# Side-chain replacements in an antibody Fv modelled against a YbaB/EbfC family protein

## The starting design and its position on the target

The starting design was an antibody Fv of 230 residues, set against a YbaB/EbfC family DNA-binding protein from Nocardia camponoti. All structures and outcomes described here were computed, and none was tested by experiment.

Target sequence: MSAGEWRPDASEEARIEQVNAQMDAIRGSAFAADGSLSIETDLTGRITSLWIAEWAMDQHGPGALARLLRERHSAALRDARQTAENTFEGVRGV

Starting design: VH: EVKLVESGGGLVKPGGSLKLSCAASGFTFSSYPMSWVRQTPEKRLEWVATIFPNGVNIYSLDSVKGRFTFFRDNARNTLYLQMSSLRSEDTAMYFCSRGEGPLSLKYWGQGTLVTVSS VL: DVLMTQTPLSLPVGLGDQASISCRSSQSLVDSDGNTYLEWYLQKPGQSPKLLIYKVSNRASGVPDRFSGSGSGTDFTLKISRVEAEDLGVYYCFQSLYREKTFGGGTKLEIK

A model of the two together, with the target as the first chain:
Amino acid sequence: MSAGEWRPDASEEARIEQVNAQMDAIRGSAFAADGSLSIETDLTGRITSLWIAEWAMDQHGPGALARLLRERHSAALRDARQTAENTFEGVRGV
Amino acid sequence: EVKLVESGGGLVKPGGSLKLSCAASGFTFSSYPMSWVRQTPEKRLEWVATIFPNGVNIYSLDSVKGRFTFFRDNARNTLYLQMSSLRSEDTAMYFCSRGEGPLSLKYWGQGTLVTVSS
Amino acid sequence: DVLMTQTPLSLPVGLGDQASISCRSSQSLVDSDGNTYLEWYLQKPGQSPKLLIYKVSNRASGVPDRFSGSGSGTDFTLKISRVEAEDLGVYYCFQSLYREKTFGGGTKLEIK
């Protein structure tokens, strides 16, 4: 480090790493009310788990199933973001 | 014929642990979400959890999170509920259930009784 | 959490009479797909619950046509047009739309 540059001390670095690990582990999820699918995302919206029933196509048809999947993906992401908000609320006083 | 048989209930003290099982037959277990539902002594029904076939997508009451672990063994056609840190309010008849399409809880077992008492 | 409120808590009726049970939810049970996820269950004495009605008004297989469901949004009704002795037990409404699925408190149907 050149003289005059700020850097976090070891205690601050450890706290930052812990917060980042907590955020990386956060998942949100959503399901179809009829049990035909379930989806899980991380905070970035990446799908980390997806299950669709073999009968879902017969129950919904392709168009309705696609819309349902899109809507539940958005719901799962909102759930992940809400979980992040709740997890860090007491710490945020910072 | 769809058949669900719960087991593992019993008398346990507060703070104790208990593992419930639900043996399933008559259908392709690995193709269906499965649920736990409990009935209190006051006859209130409470949905407890739904476990999707991938074993990863699990939804449950907030009040049991951190105390109850839900899992399934698709190879053995068995649904499990590991309970810990049991409280008197967990006293109930525990049922497992399977849906069928839009029917949320179509098939039910006979239940297994869990009593949490000093 | 979605509160499901059933009325009455106890319903004495004579055989052959019509019975009507109300269920109200604290939030709409209509999903974005246009379906309403409200179910009715009957638990006869000594038995596990049995599904009667799904999506407000659809009878499950094997359920007699004297059972009918109606309602919309947050306000729902189960009717039994001609009560029989085998109809005795406790009736529960149930919502399956939200993350924490919830039952109503139950309505005990009793023969007078």

Heavy- and light-chain residues carry the prefixes H: and L:, while target residues carry none. Numbering runs sequentially along each chain and follows no antibody scheme.

The heavy chain lay across the target's strands. H:Pro33 of CDR-H1 rested on Trp51, as did H:Phe52 and H:Pro53 of CDR-H2, and H:Phe52 also reached Phe31, Gly35 and Ser38. Further along CDR-H2, H:Asn54 hydrogen-bonded to Ser49, H:Asn57 to Ser38 and Ser49, and H:Tyr59 to Ser38 and the backbone of Ala30.

The light chain reached the helical residues, with a salt bridge from L:Asp31 to Arg72, a hydrogen bond from L:Ser32 to Glu71 and a salt bridge from L:Arg99 to Asp79. L:Tyr37 lay against the loop residues Ala33 and Asp34, and L:Lys101 against Phe31.

## Valine in place of L:Leu97

For the variant with valine in place of L:Leu97, the predicted strength of binding persisted. This CDR-L3 leucine had only grazed Ala33, and the shorter valine grazed Ala33 and Phe31. Such marginal contact probably left little to lose. Although L:Ser32 gained a hydrogen bond to Arg72, the starting design remained the running best.

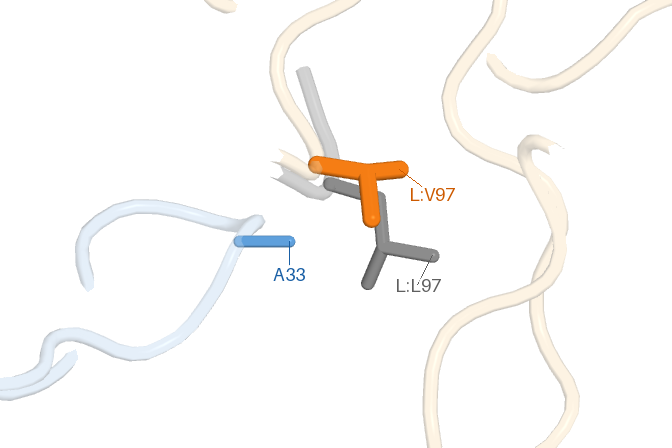
Valine in place of L:Leu97 beside Ala33, with the old side chain in gray, the new one in orange and the target in blue. Each close-up shows one of several predicted models, with close polar atoms joined by dashes; only those that persist from model to model count as bonds in the text.

## Serine in place of H:Phe52 and valine in place of H:Gly101

With serine in place of H:Phe52 and valine in place of H:Gly101, binding was expected to decrease sharply relative to the running best. No reliable pose emerged. Serine was presumably too small to cover the surface from Phe31 to Trp51, while valine added bulk where CDR-H3 had skimmed Asp34 and Trp55. Either could have been responsible, and neither was kept.

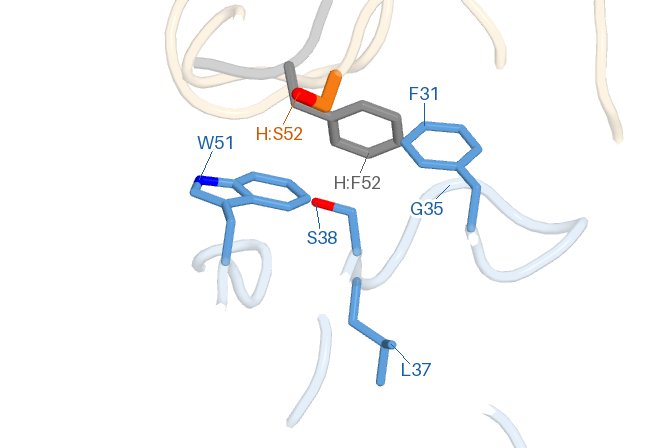
Serine in place of H:Phe52, with Phe31, Gly35, Ser38 and Trp51.

## Tryptophan in place of H:Tyr59 and threonine in place of L:Ser32

Once tryptophan was introduced in place of H:Tyr59 and threonine in place of L:Ser32, the modelled interaction weakened greatly. Tryptophan still lay against Ser29, Ala30 and Phe31, but lacked the tyrosine's hydrogen bonds to Ala30 and Ser38. Threonine lost the bond to Glu71. Elsewhere, H:Phe52 slipped off Phe31 and Gly35, and L:Arg99 lost hydrogen bonding to the Ser29 side chain. A larger ring seemed a poor exchange for polar contacts, though the shares of the discarded replacements could not be separated.

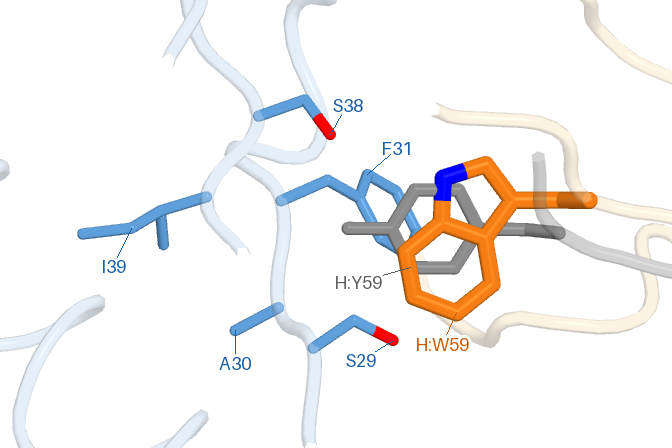
Tryptophan in place of H:Tyr59, with Ser29, Ala30, Phe31 and Ser38.

## Arginine in place of H:Phe52 and threonine in place of H:Ser104

The prediction for arginine in place of H:Phe52 and threonine in place of H:Ser104 was that binding deteriorated severely. The variant could not be placed on the target with confidence. Arginine put a flexible, charged side chain where a ring had met uncharged residues, a plausible mismatch, whereas the CDR-H3 serine had merely brushed Ala33. The pair was dropped without either being isolated.

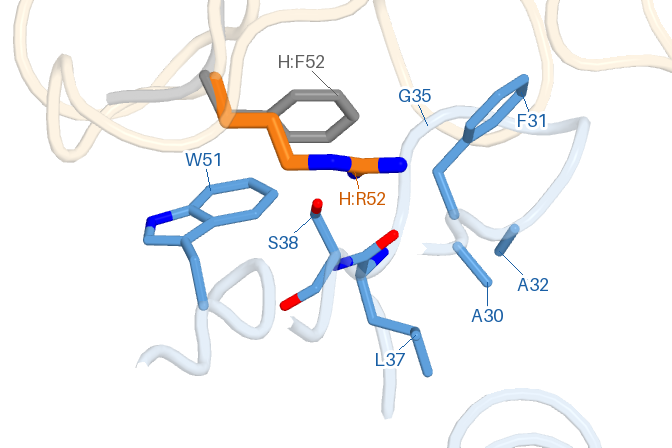
Arginine in place of H:Phe52, laid onto the earlier design's pose, with Phe31, Ser38 and Trp51.

## Threonine in place of H:Asn57 and arginine in place of H:Tyr59

For the variant with threonine in place of H:Asn57 and arginine in place of H:Tyr59, the computed strength of binding shrank drastically. Its pose was too uncertain to interpret. Both original residues had hydrogen-bonded to Ser38, and the shorter threonine and ringless arginine may have been unable to rebuild that network. Neither was carried forward.

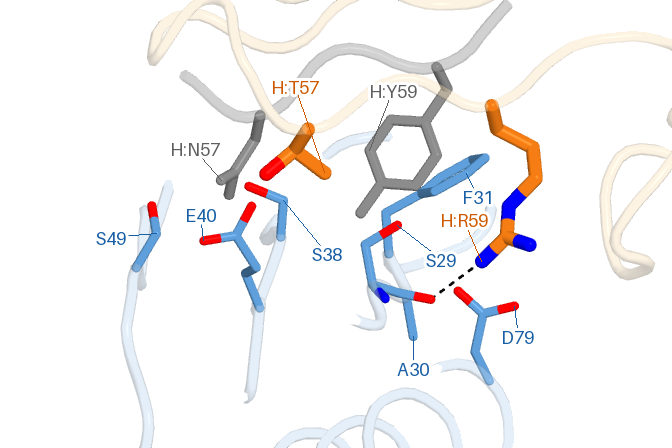
Threonine in place of H:Asn57 and arginine in place of H:Tyr59, with Ala30, Phe31, Ser38 and Ser49.

## Serine in place of H:Phe52 and tryptophan in place of H:Asn54

With serine in place of H:Phe52 and tryptophan in place of H:Asn54, binding was expected to fall far below that of the running best. Again, no dependable pose was found. The changes removed the ring beside Trp51 and put a bulky group where a small amide had bonded to Ser49. Both were discarded, and suspicion grew around the serine, now present in a second unfavorable pair.

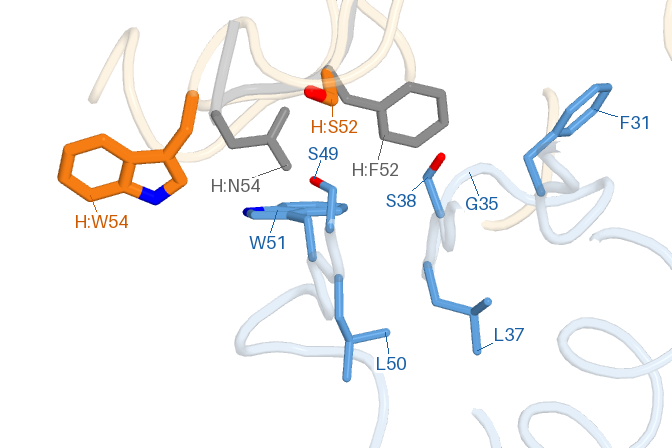
Serine in place of H:Phe52 and tryptophan in place of H:Asn54, laid onto the earlier design's pose, with Ser38, Ser49 and Trp51.

## Histidine in place of H:Pro53 and glycine in place of H:Pro102

Once histidine was introduced in place of H:Pro53 and glycine in place of H:Pro102, the predicted interaction weakened markedly. Histidine stayed against Trp51 and even hydrogen-bonded to it, but H:Asn57 lost its bond to the Ser38 backbone. The CDR-H3 glycine, like its predecessor, scarcely met the target. Proline restricts the backbone, so these replacements may have loosened the loops at a cost the new bond could not repay. Both prolines were retained.

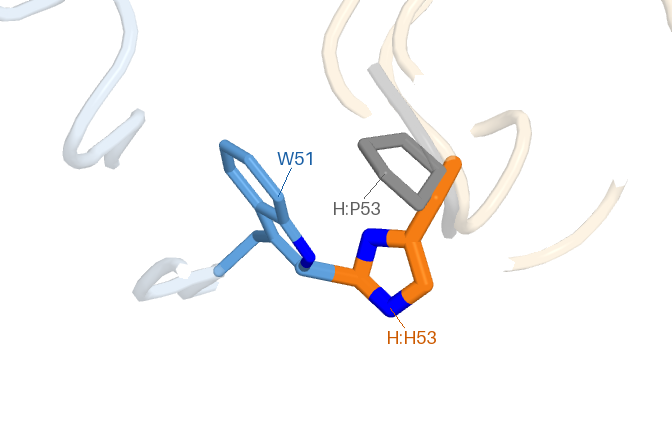
Histidine in place of H:Pro53, with Trp51.

## Leucine in place of H:Phe52 and phenylalanine in place of H:Tyr59

With leucine in place of H:Phe52 and phenylalanine in place of H:Tyr59, modelled binding deteriorated steeply. Leucine only skimmed the surface the ring had covered. Phenylalanine, lacking a hydroxyl, kept only its packing against Phe31. H:Pro33 left Trp51, H:Asn54 lost Ser49, and H:Asn57 lost the Ser38 backbone. L:Ser32 gained contacts with Arg67 and Glu71, but L:Asp31 came near the like charge of Glu71. The heavy chain's hold on the strands appeared to have loosened broadly, and the pair was set aside.

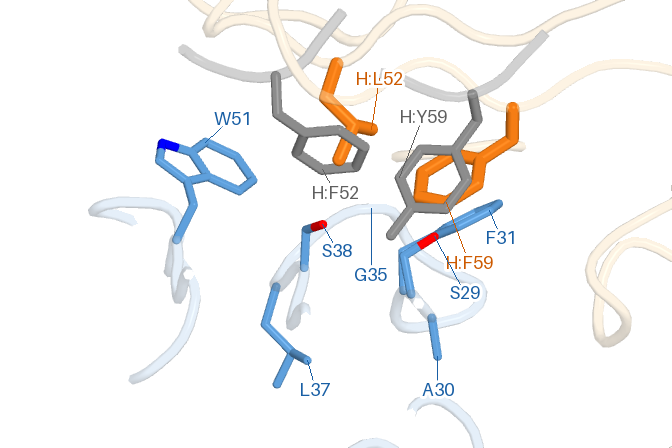
Leucine in place of H:Phe52 and phenylalanine in place of H:Tyr59, with Ala30, Phe31, Ser38 and Trp51.

## Glutamate in place of L:Asp31 and tyrosine in place of L:Ser32

For the variant with glutamate in place of L:Asp31 and tyrosine in place of L:Ser32, the predicted strength of binding shrank. Glutamate preserved the charge but not the salt bridge to Arg72, and tyrosine lost the bond to Glu71 without finding another steady partner. Short polar side chains apparently suited the spacing between CDR-L1 and this helix. The starting design remained the running best.

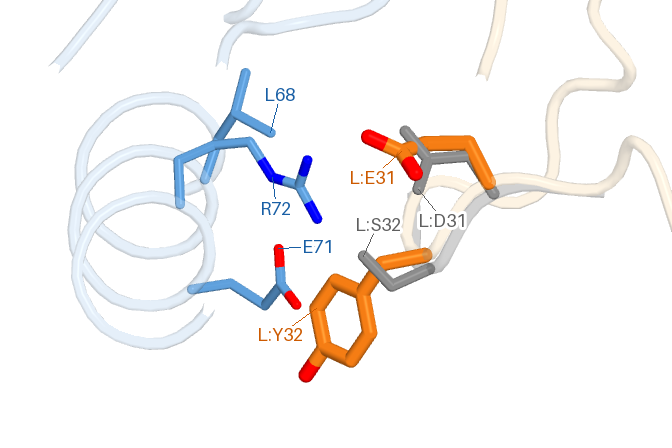
Glutamate in place of L:Asp31 and tyrosine in place of L:Ser32, with Leu68, Glu71 and Arg72.

## Serine in place of L:Thr36 and lysine in place of L:Arg99

With serine in place of L:Thr36 and lysine in place of L:Arg99, binding was expected to increase relative to the running best. Neither threonine nor serine made steady contact with the target. Lysine kept the salt bridge to Asp79 and the hydrogen bond to the Ser29 side chain, but gave up the one to its backbone. H:Phe52 also lost its packing against Phe31 and Gly35. These contacts did not explain the gain, and neither replacement could be credited alone. Both entered the new running best.

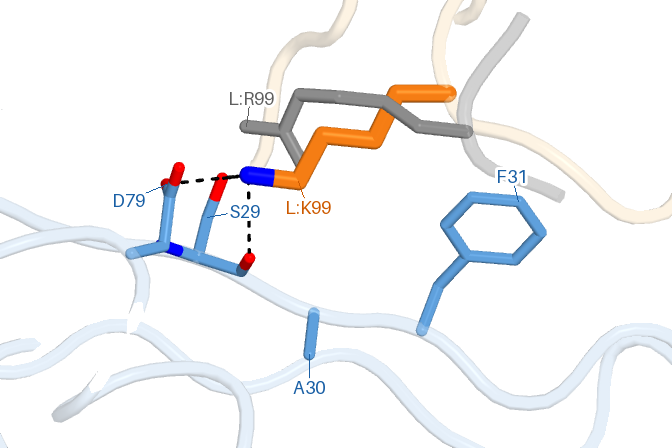
Lysine in place of L:Arg99, with Ser29, Phe31 and Asp79.

## Leucine in place of H:Phe52

Once leucine alone was introduced in place of H:Phe52, the computed interaction weakened greatly. It still met Trp51 but no longer lay against Ser38, and H:Pro33 again came away from Trp51. This trial isolated the position and suggested that hydrophobicity was insufficient: a flat ring seemed necessary to span Ser38 and Trp51. The leucine was not kept.

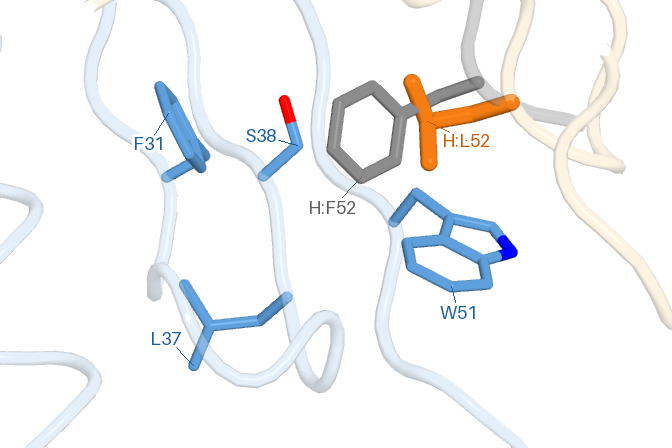
Leucine in place of H:Phe52, with Phe31, Leu37, Ser38 and Trp51.

## Tyrosine in place of H:Phe52

The prediction for tyrosine in place of H:Phe52 was that binding improved. The ring stayed against Ser38 and Trp51, while H:Asn57 gained packing against Ser49 and H:Tyr59 a hydrogen bond to the Phe31 backbone. The added hydroxyl formed no hydrogen bond of its own with the target, so the benefit may have come from a better seating of CDR-H2. This variant became the running best.

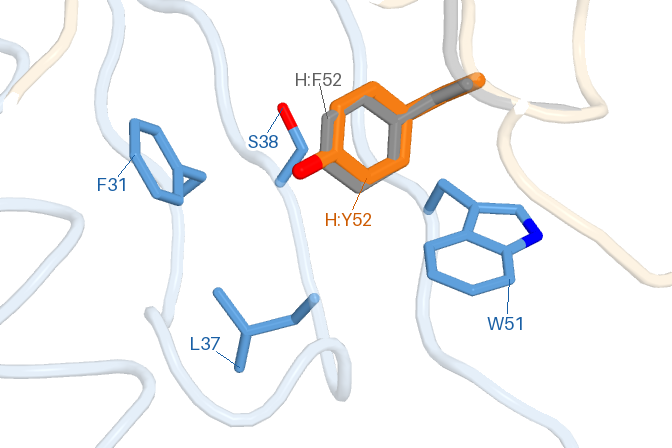
Tyrosine in place of H:Phe52, with Phe31, Leu37, Ser38 and Trp51.

## Glycine in place of H:Pro102

For the variant with glycine in place of H:Pro102, the modelled strength of binding persisted. The proline had by now settled against Asp34, which glycine only brushed. Neighboring H:Leu103 came to rest on Phe31, Ala33 and Gly35, perhaps offsetting this and the loss of H:Asn57 packing against Ser49. The glycine was not adopted, but its tolerance here pointed to histidine in place of H:Pro53 as the likelier cause of the earlier loss, albeit in a different background.

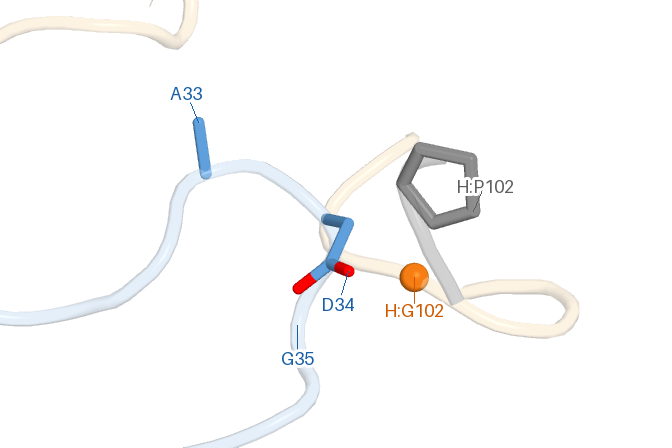
Glycine in place of H:Pro102, with Ala33, Asp34 and Gly35.

## Serine in place of L:Asn35 and valine in place of L:Leu97

With serine in place of L:Asn35 and valine in place of L:Leu97, binding was expected to stay level with the running best. Neither asparagine nor serine engaged the target steadily, and valine grazed Phe31 and Ala33 as leucine had. L:Asp31 gained packing and a backbone hydrogen bond at Ala33, while H:Tyr59 lost its bond to Phe31 and H:Pro102 its packing against Asp34. These shifts seemed to cancel, and the running best stood.

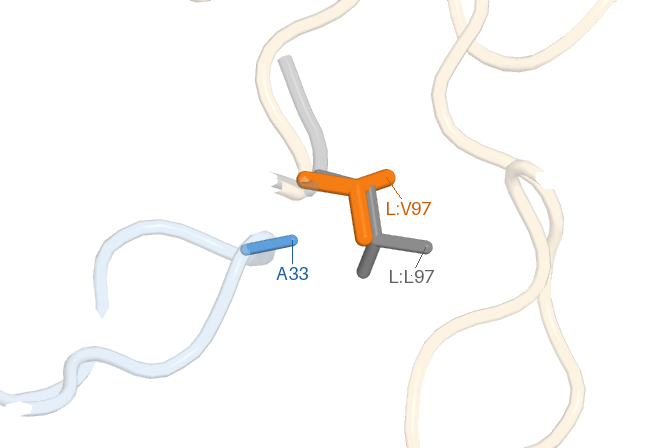
Valine in place of L:Leu97, with Ala33.

## Valine in place of L:Leu97 without an accompanying replacement

Once valine alone was introduced in place of L:Leu97 in the running best, the predicted interaction remained essentially unaltered. Its own contacts stayed marginal. L:Asp31 again engaged Ala33, this time giving up its salt bridge to Arg72, and H:Tyr59 lost its bond to Phe31. The salt bridge thus appeared exchangeable for other contacts. The leucine was retained.

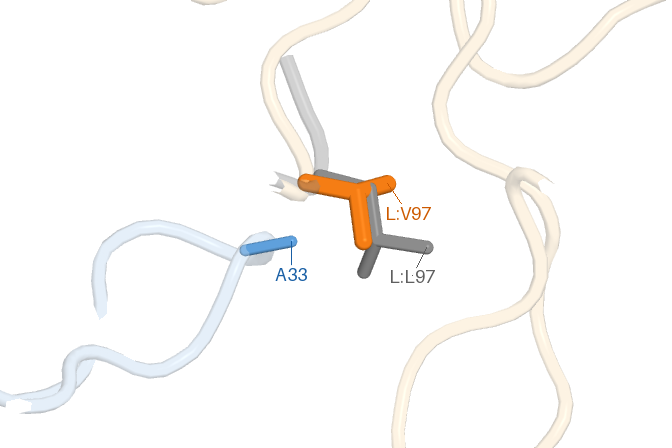
Valine in place of L:Leu97, with Ala33.

## Alanine in place of L:Val56

With alanine in place of L:Val56, computed binding held steady. Neither side chain made lasting contact with the target from this CDR-L2 position, which probably explained why the smaller one was tolerated. The running best was unchanged.

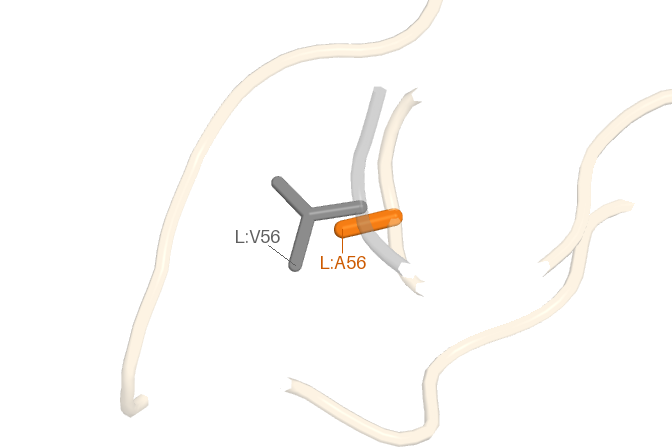
Alanine in place of L:Val56, with no target residue near enough to be drawn.

## Methionine in place of H:Leu103

For the variant with methionine in place of H:Leu103, the expected strength of binding persisted. With H:Pro102 present, the leucine had no stable contact with the target, and the more flexible methionine found none either. It was not carried forward.

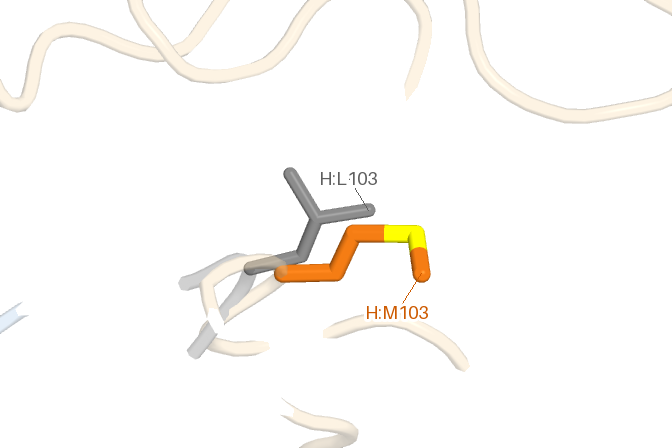
Methionine in place of H:Leu103, with no target residue near enough to be drawn.

## The resulting design

The best design overall carried tyrosine in place of H:Phe52, serine in place of L:Thr36 and lysine in place of L:Arg99. It was predicted to bind far better than the starting design, and its interface was modelled with confidence.

Final design: VH: EVKLVESGGGLVKPGGSLKLSCAASGFTFSSYPMSWVRQTPEKRLEWVATIYPNGVNIYSLDSVKGRFTFFRDNARNTLYLQMSSLRSEDTAMYFCSRGEGPLSLKYWGQGTLVTVSS VL: DVLMTQTPLSLPVGLGDQASISCRSSQSLVDSDGNSYLEWYLQKPGQSPKLLIYKVSNRASGVPDRFSGSGSGTDFTLKISRVEAEDLGVYYCFQSLYKEKTFGGGTKLEIK

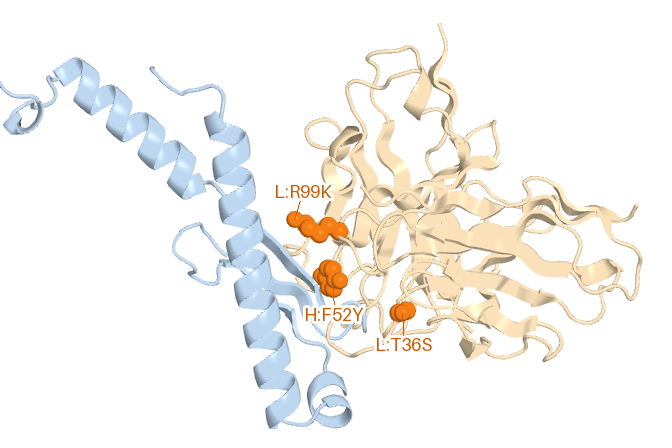
The whole final complex, with the target in pale blue, the binder in pale orange and the side chains that differ from the start as orange spheres.

## What the predictions favored against this target

The interface appeared to depend chiefly on the heavy chain's fit to Phe31, Ser38, Ser49 and Trp51. The clearest preference was for an aromatic ring at H:52, with tyrosine ahead of phenylalanine, flanked on Trp51 by H:Pro33 and H:Pro53. The predictions also favored keeping the amides of H:Asn54 and H:Asn57 near Ser49 and Ser38, and the ring and hydroxyl of H:Tyr59 along Ser29 to Phe31, although these residues were only ever replaced in pairs.

In the light chain, the favored arrangement had short polar residues, L:Asp31 and L:Ser32, facing Arg72 and Glu71, and a positive charge at L:99 facing Asp79, with lysine preferred in the company of L:Ser36. L:Tyr37 and L:Lys101 supplied packing but were never varied, nor was L:Asp33, which lay near the like charge of Asp34. The peripheral positions L:35, L:56, L:97, H:102 and H:103 tolerated the replacements tried without a predicted gain.

The predictions argued most strongly against a non-aromatic residue at H:52. They also disfavored variants that lengthened L:Asp31 and L:Ser32, put histidine at H:53, or broke up the hydrogen bonds between CDR-H2 and the target's strands.